The starting design is a nanobody that lies side-on against a helical face of a GatB/YqeY domain-containing protein from Actinomycetota. All structures and binding effects described here are inferred by computation, and none has been observed experimentally.

Target sequence: MPVREDLRHALTDAMRRRDTAVIPPLRSAIAAIDNAEAVTVEAGTEVESPIAGSRGGLGASEAARAELSEPQQIAIVKHEISELASHVERLTRLCRREEADAAKRALTVLGGIVGTASEA

Starting nanobody: QVQLQESGGGLVQAGGSLRLSCKASGIILSKYLVTWYRQAPGKERELVALIDSRGITVTVDSVKGRFTISRDNVQNTVYLEMNNLKPEDTAVYYCNAFNRSTLKSYWGQGTQVTVSS

Co-folded model of the target and the binder:
């Protein structure tokens, strides 16, 4: 159910199958989620630590861990899908069909994860 | 109030054709990433085709050459033309509209497509 976990499972499957076309987009999507969480932690820490001493050893790091909600993770993956669509179009224009087809496979994988996670 | 309404589904023999429509109210579809998904009984929902705000289209390999996605901005409608239909295309088809700026997403209720062998 968690989108990040679905992405990690898909990455493991792609690595096992040596499907090198889908590995980088899967890693990019996972990294985008992780980066968004890191930025949120840094912003919260800065806001919560206007006074130095009390934050020295304090778990500014423990507050750090409001993970992104499922809808937020889905939105990040949809953004990655939009970027992949642009990539597919560009490769098609350049007559790089095999690369365009590979990017479409990655887009299909991400789309499936979003579709499954969006079932209510 | 945003609504997406899919239509155009039905029963068709293998080799036949259908055109699905996703008509929107409350949003301007040309500003959205619009995606068709389908879900067959007992299977997970899967992406079929998309069209983005720039008009870029992508279709998945399983329907390449058979399905075409397009948009009519005057009618505020996205279409999925489905040709050479096969029994494995039997599913409920859903449209989704996603806005990259607001991160909002909307789903239609789905339309049933049944392809008899």
């Amino acid at each position: 159910m968690p989108v990040r976990e679905d992405l990690r499972h898909a990455l493991t499957d792609a690595m096992r199958r040596r499907d090198t076309a889908v590995i980088p987009p899967l890693r990019s999507a996972i990294a985008a989620i992780d980066n968004a969480e890191a930025v949120t932690v840094e912003a919260g820490t800065e806001v919560e630590s206007p006074i130095a001493g009390s934050r020295g050893g304090l778990g500014a790091s423990e507050a750090a861990r409001a993970e992104l909600s499922e809808p937020q993770q889905i939105a990040i993956v949809k953004h990655e899908i939009s970027e992949l669509a642009s990539h597919v179009e560009r490769l098609t224009r350049l007559c790089r069909r095999e690369e365009a087809d590979a990017a479409k496979r990655a887009l299909t994988v991400l789309g499936g994860i979003v579709g499954t996670a969006s079932e209510a | 109030q945003v609504q997406l309404q899919e239509s155009g589904g039905g029963l068709v023999q293998a080799g036949g054709s259908l055109r699905l429509s996703c008509k929107a109210s409350g949003i301007i579809l040309s500003k959205y990433l619009v995606t068709w998904y389908r879900q067959a009984p007992g299977k997970e929902r899967e992406l079929v085709a998309l069209i983005d705000s720039r008009g870029i289209t992508v279709t998945v390999d399983s329907v390449k050459g058979r399905f075409t996605i397009s948009r009519d901005n005057v009618q505020n409608t996205v279409y999925l033309e489905m040709n050479n239909l096969k029994p494995e295309d039997t599913a409920v088809y859903y449209c989704n509209a996603f806005n990259r700026s607001t991160l909002k997403s909307y789903w239609g209720q789905g339309t049933q497509v049944t392809v008899s062998s």

Numbering runs sequentially along each chain, without an antibody numbering scheme. The nanobody's CDR3 sits by target A75, K78 and H79, while its CDR2 covers the stretch from target A85 to E89 and reaches K104 and L107. The framework also takes part: binder Y37, Q39, E44, R45, L47, V60 and W107 lie along the target from L107 to E119, and binder K64 forms a salt bridge with target D101. Each trial is compared with the reference, the best design up to that point.

## Trial 1: F98I

Binder F98, in CDR3, packs against target A75 and K78, and the edit exchanges its ring for isoleucine. The design ranks far worse, with no reliable binding pose. Both side chains are hydrophobic, so shape is the likely problem: isoleucine branches next to the backbone and may fit badly where a flat ring lies along the lysine's aliphatic stem.

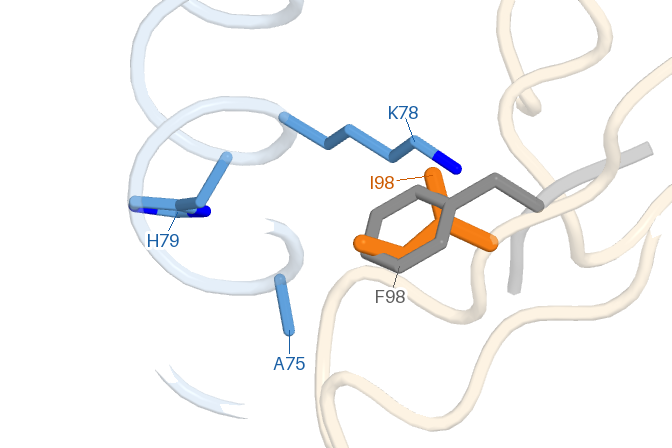
F98I beside target A75, K78 and H79, with the old side chain gray, the new one orange and target residues blue. Here and below, any dashes link polar atoms that lie close in one sampled model; the text counts only contacts that most of the models share.

## Trial 2: S105P

Proline replaces binder S105, a CDR3 residue that hydrogen-bonds to target K78. The ranking is essentially unchanged, and serine stays. Proline makes no consistent target contact; binder L103 also leaves target A75, while binder R100 gains packing on H79. Either the hydrogen bond is worth little or the shifts in the loop offset its loss.

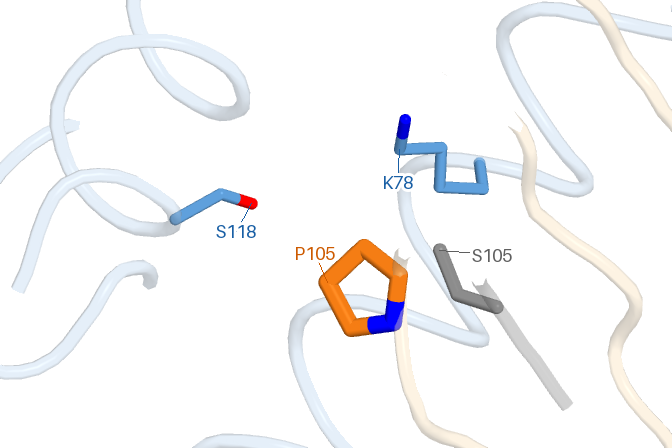
S105P with target K78 and S118.

## Trial 3: V58D

Binder V58, in CDR2, nestles among target A85, V88, K104 and L107. Changing it to aspartate is computed to be strongly unfavorable, and the nanobody no longer finds a convincing placement. The nearby lysine might seem to invite an acid, but the patch is mostly nonpolar, and stripping water from a carboxylate there probably costs more than the lysine can repay.

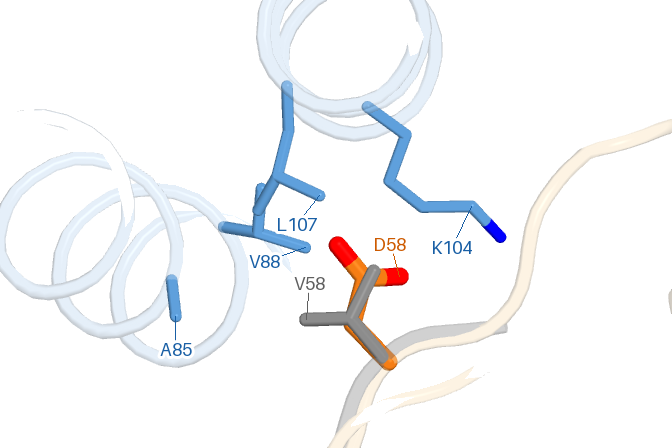
V58D laid onto the reference pose, with target A85, V88, K104 and L107.

## Trial 4: F98Y

This edit adds a hydroxyl to binder F98, the ring resting on target A75 and K78. The modelled interface deteriorates. Tyrosine packs against the same residues, so the contacts do not explain the loss, though the polar tip may be awkward to accommodate.

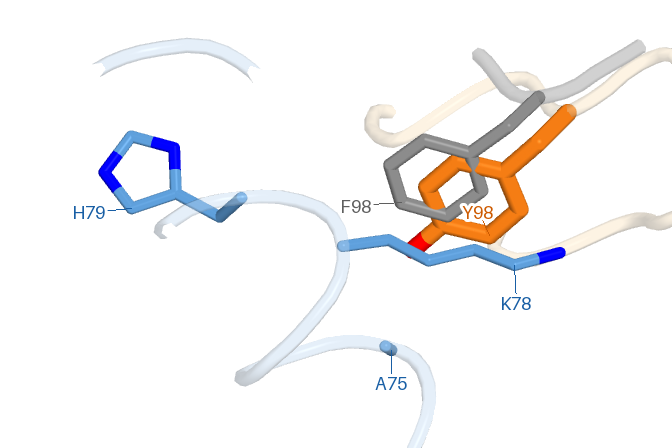
F98Y next to target A75, K78 and H79.

## Trial 5: L50W

Binder L50, in CDR2, meets target L107, and here it becomes tryptophan. The variant ranks much worse and yields no dependable pose. The indole is probably too large for this space and would hold the neighboring surfaces apart.

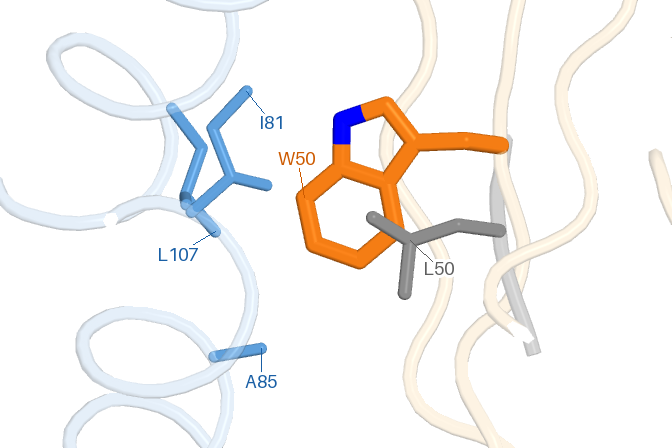
L50W with target I81, A85 and L107.

## Trial 6: N96S

Binder N96, at the base of CDR3, hydrogen-bonds to target K78. Shortening it to serine is expected to enhance affinity, and N96S becomes the reference. Serine only grazes K78, but elsewhere binder D61 gains a salt bridge with target K104. The smaller residue may let the nanobody settle a little differently, which would outweigh a hydrogen bond that competes with water anyway.

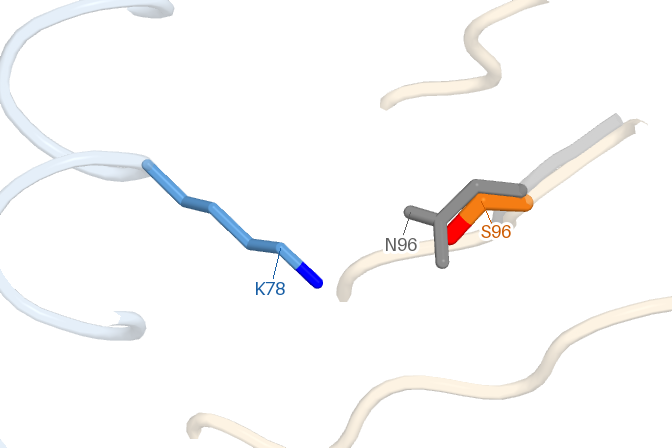
N96S beside target K78.

## Trial 7: V58Y

Tyrosine takes the place of binder V58, which contacts target A85, V88, K104 and L107. The modelled interface deteriorates sharply. Tyrosine keeps only L107, binder L47 and L50 both lose that same leucine, and binder T59 loses a backbone hydrogen bond to target K104. Binder L33 picks up target K78 and S82, and binder R54 pairs with target E83, but these gains do not compensate. The ring seems to lever the nanobody off the hydrophobic patch.

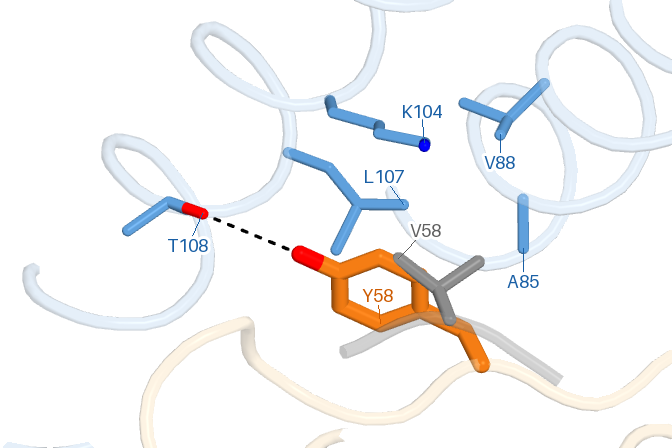
V58Y among target A85, V88, K104, L107 and T108.

## Trial 8: F98Y

Binder F98 still lies on target A75 and K78, and tyrosine is now tried alongside S96. This design ranks worse than the reference. Tyrosine retains the packing and adds a hydrogen bond to the backbone of target A75. That bond may not repay the cost of partly burying a hydroxyl; in both backgrounds, the predictions prefer the plain ring.

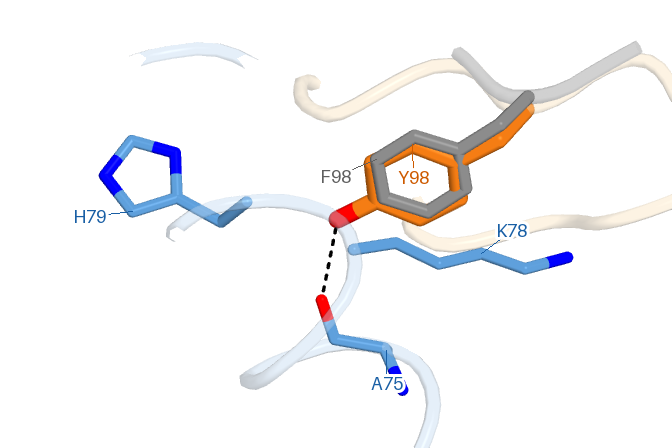
F98Y in the N96S background, with target A75, K78 and H79.

## Trial 9: S105R

Binder S105, the hydrogen-bond partner of target K78, becomes arginine. The edit is expected to reduce affinity greatly, and no credible pose emerges. Since proline is tolerated, the missing hydroxyl is an unlikely cause. More plausibly, a long, positive side chain crowds the site and repels the lysine.

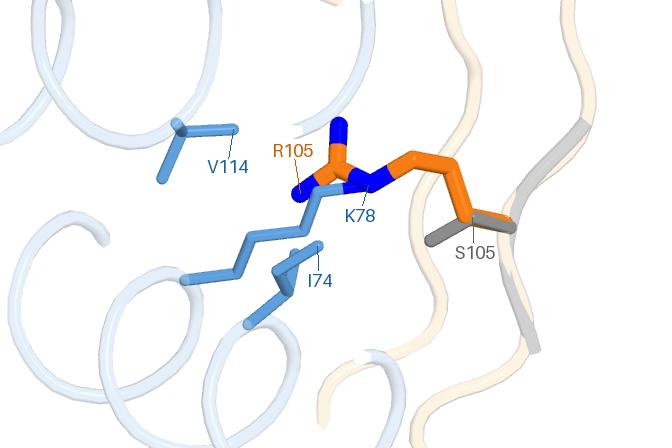
S105R laid onto the reference pose, near target I74, K78 and V114.

## Trial 10: R100K

In the current reference, binder R100 in CDR3 only brushes target S82 and E83. With lysine in its place, the modelled interface improves, and the reference now carries N96S+R100K. Lysine packs against target H79 and forms a salt bridge with E83. The charge is the same, so the gain probably comes from geometry, with the slimmer side chain lying along the histidine and placing its amine by the acid.

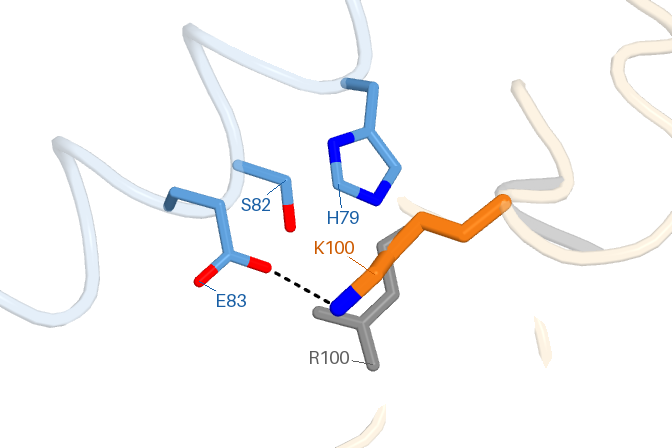
R100K with target H79, S82 and E83.

## Trial 11: V58Q

Glutamine is substituted for binder V58, in its niche between target A85, V88, K104 and L107. The result ranks far worse, and its placement on the target is uncertain. Glutamine is neutral, so charge alone cannot account for this position's sensitivity. Taken with aspartate and tyrosine, it suggests that the site needs a side chain that is both compact and nonpolar.

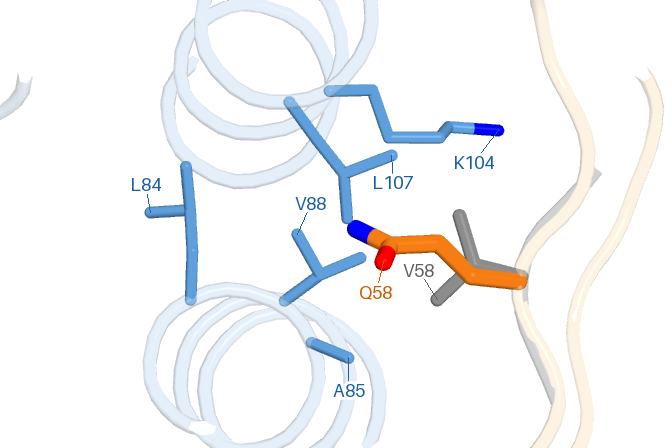
V58Q laid onto the reference pose, with target L84, A85, V88, K104 and L107.

## Trial 12: Y32N

Binder Y32, in CDR1, has no persistent contact with the target and is changed to asparagine. The edit is computed to be about neutral and is not kept. Asparagine does not engage the target either, as one would expect of a position outside the interface.

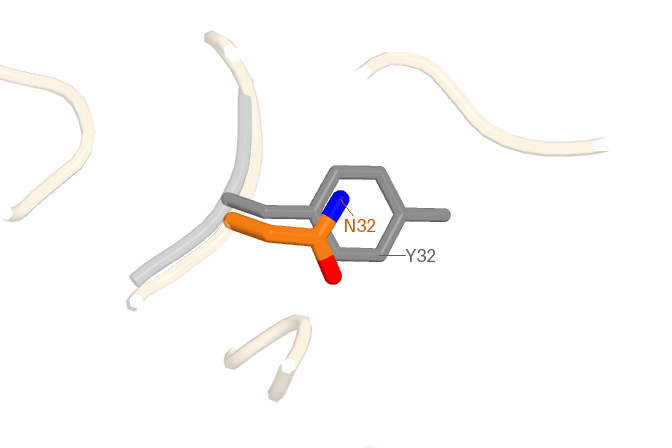
Y32N, with no target residue close enough to be drawn.

## Trial 13: F98G

Glycine removes the side chain of binder F98, which in this reference covers target A75, K78 and H79. The change is computed to be unfavorable. Glycine scarcely reaches K78, and binder E44, V58 and L103 lose packing on target T116, V88 and A75, respectively. Meanwhile, binder L33 gains target K78 and I81, and binder Y37 hydrogen-bonds to the backbone of target G111. The nanobody appears to shift and partly make up for the missing ring. The penalty is milder than with isoleucine, albeit on a different reference, so an ill-fitting side chain may cost more than a gap.

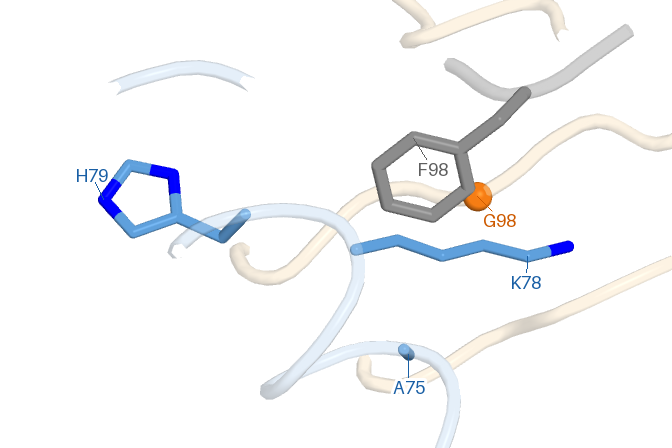
F98G beside target A75, K78 and H79.

## Trial 14: D52N

Binder D52, in CDR2, makes marginal contact with target S86, and the edit converts its acid to an amide. The design ranks worse. Asparagine actually gains a hydrogen bond to S86, so the contacts leave this result unexplained.

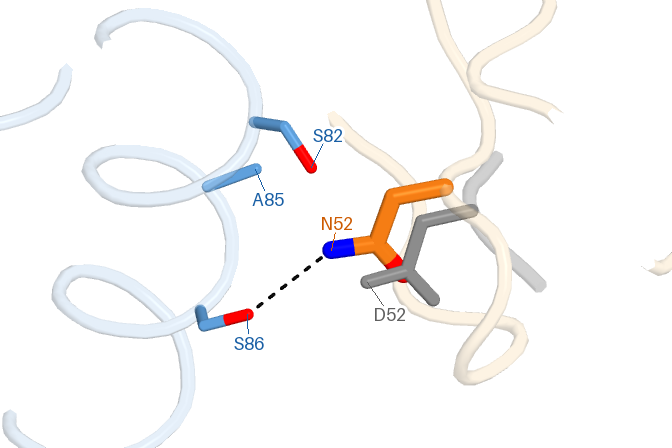
D52N with target S82, A85 and S86.

## Trial 15: L50W

Tryptophan replaces binder L50, which rests on target L107, this time in the N96S+R100K background. A large reduction in affinity is predicted, again without a well-defined pose. The CDR3 edits evidently do not make room for it, which supports a local limit on size.

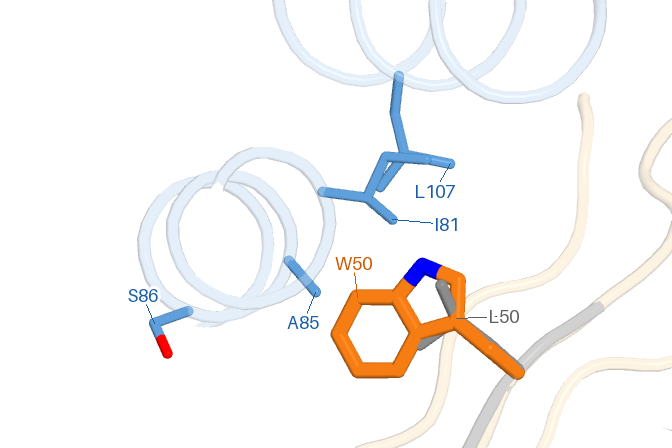
L50W laid onto the reference pose, with target I81, A85, S86 and L107.

## Trial 16: L33F

Binder L33, in CDR1, leans on target S82 and is enlarged to phenylalanine. The modelled interface deteriorates markedly. The ring keeps S82 and also reaches target I81 and A85, so lost contact is not the explanation. Its bulk may strain the fit against the helix.

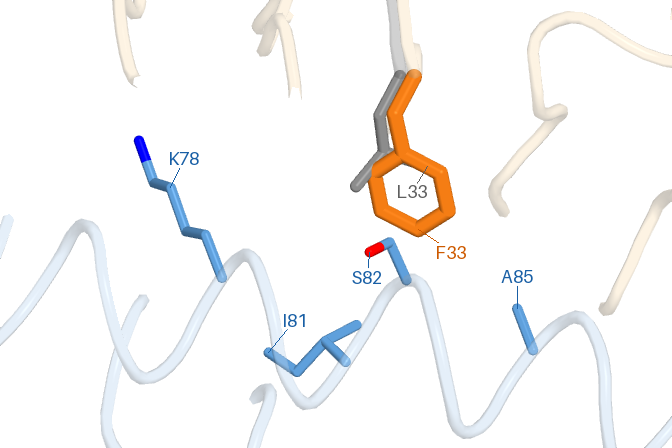
L33F against target K78, I81, S82 and A85.

## Trial 17: I56N

Binder I56, in CDR2, spans target A85, S86 and E89. Replacing it with asparagine is expected to reduce affinity. Only the contact with E89 survives. Although this stretch of helix is partly polar, isoleucine probably earns its place by covering the small A85 and S86 side chains, which the amide fails to do.

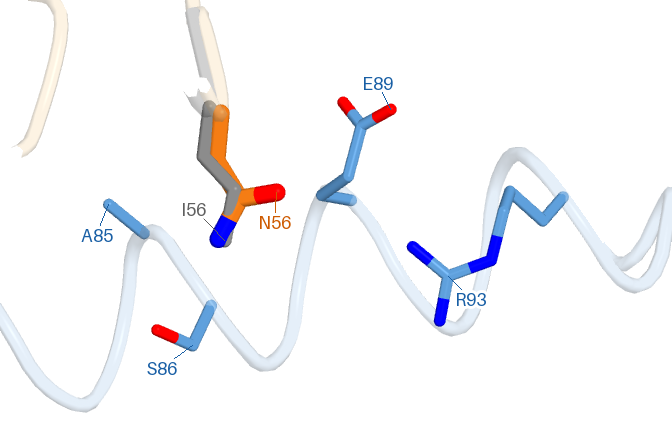
I56N with target A85, S86, E89 and R93.

## The final design and what the target wants

The best design is N96S+R100K. It ranks far better than the start, although its predicted interface is only moderately confident.

Final nanobody: QVQLQESGGGLVQAGGSLRLSCKASGIILSKYLVTWYRQAPGKERELVALIDSRGITVTVDSVKGRFTISRDNVQNTVYLEMNNLKPEDTAVYYCSAFNKSTLKSYWGQGTQVTVSS

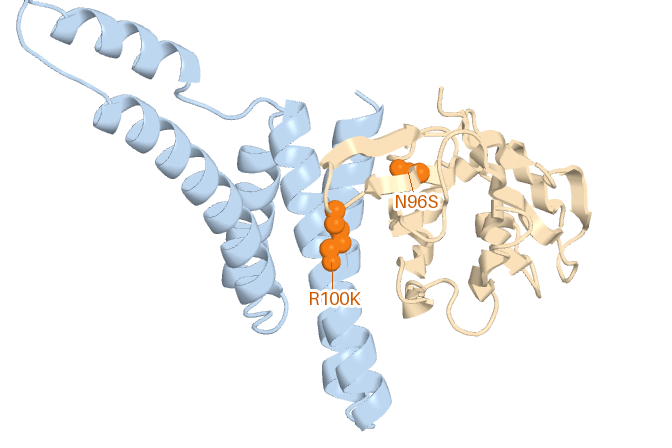
The whole final complex, with the target pale blue, the binder pale orange and the side chains that differ from the start shown as orange spheres.

The predictions favor closely fitted hydrophobic residues over the patch around target A85, V88 and L107: a compact valine at binder position 58, leucine at 50 and isoleucine at 56. Nearby, leucine is preferred to phenylalanine at binder position 33, against target S82.

Over target A75, K78 and H79, they favor phenylalanine at binder position 98 above every alternative tried. Beside it, a small serine suits binder position 96, lysine at 100 reaches target E83, and 105 accepts serine or proline.

In the model, the framework completes the interface. Binder Y37, R45, L47, V60 and W107 pack along the target's C-terminal stretch, Q39 and E44 hydrogen-bond to target E119 and T116, and D61 and K64 pair with target K104 and D101. These positions were never edited, so their preferences remain untested.

The predictions argue against large aromatics at binder positions 33, 50 and 58, polar replacements at 56 and 58, and arginine at 105 next to target K78. They also caution against chasing extra contacts: binder Y98 and N52 can each add a hydrogen bond and still rank worse, whereas S96 gives one up and ranks better.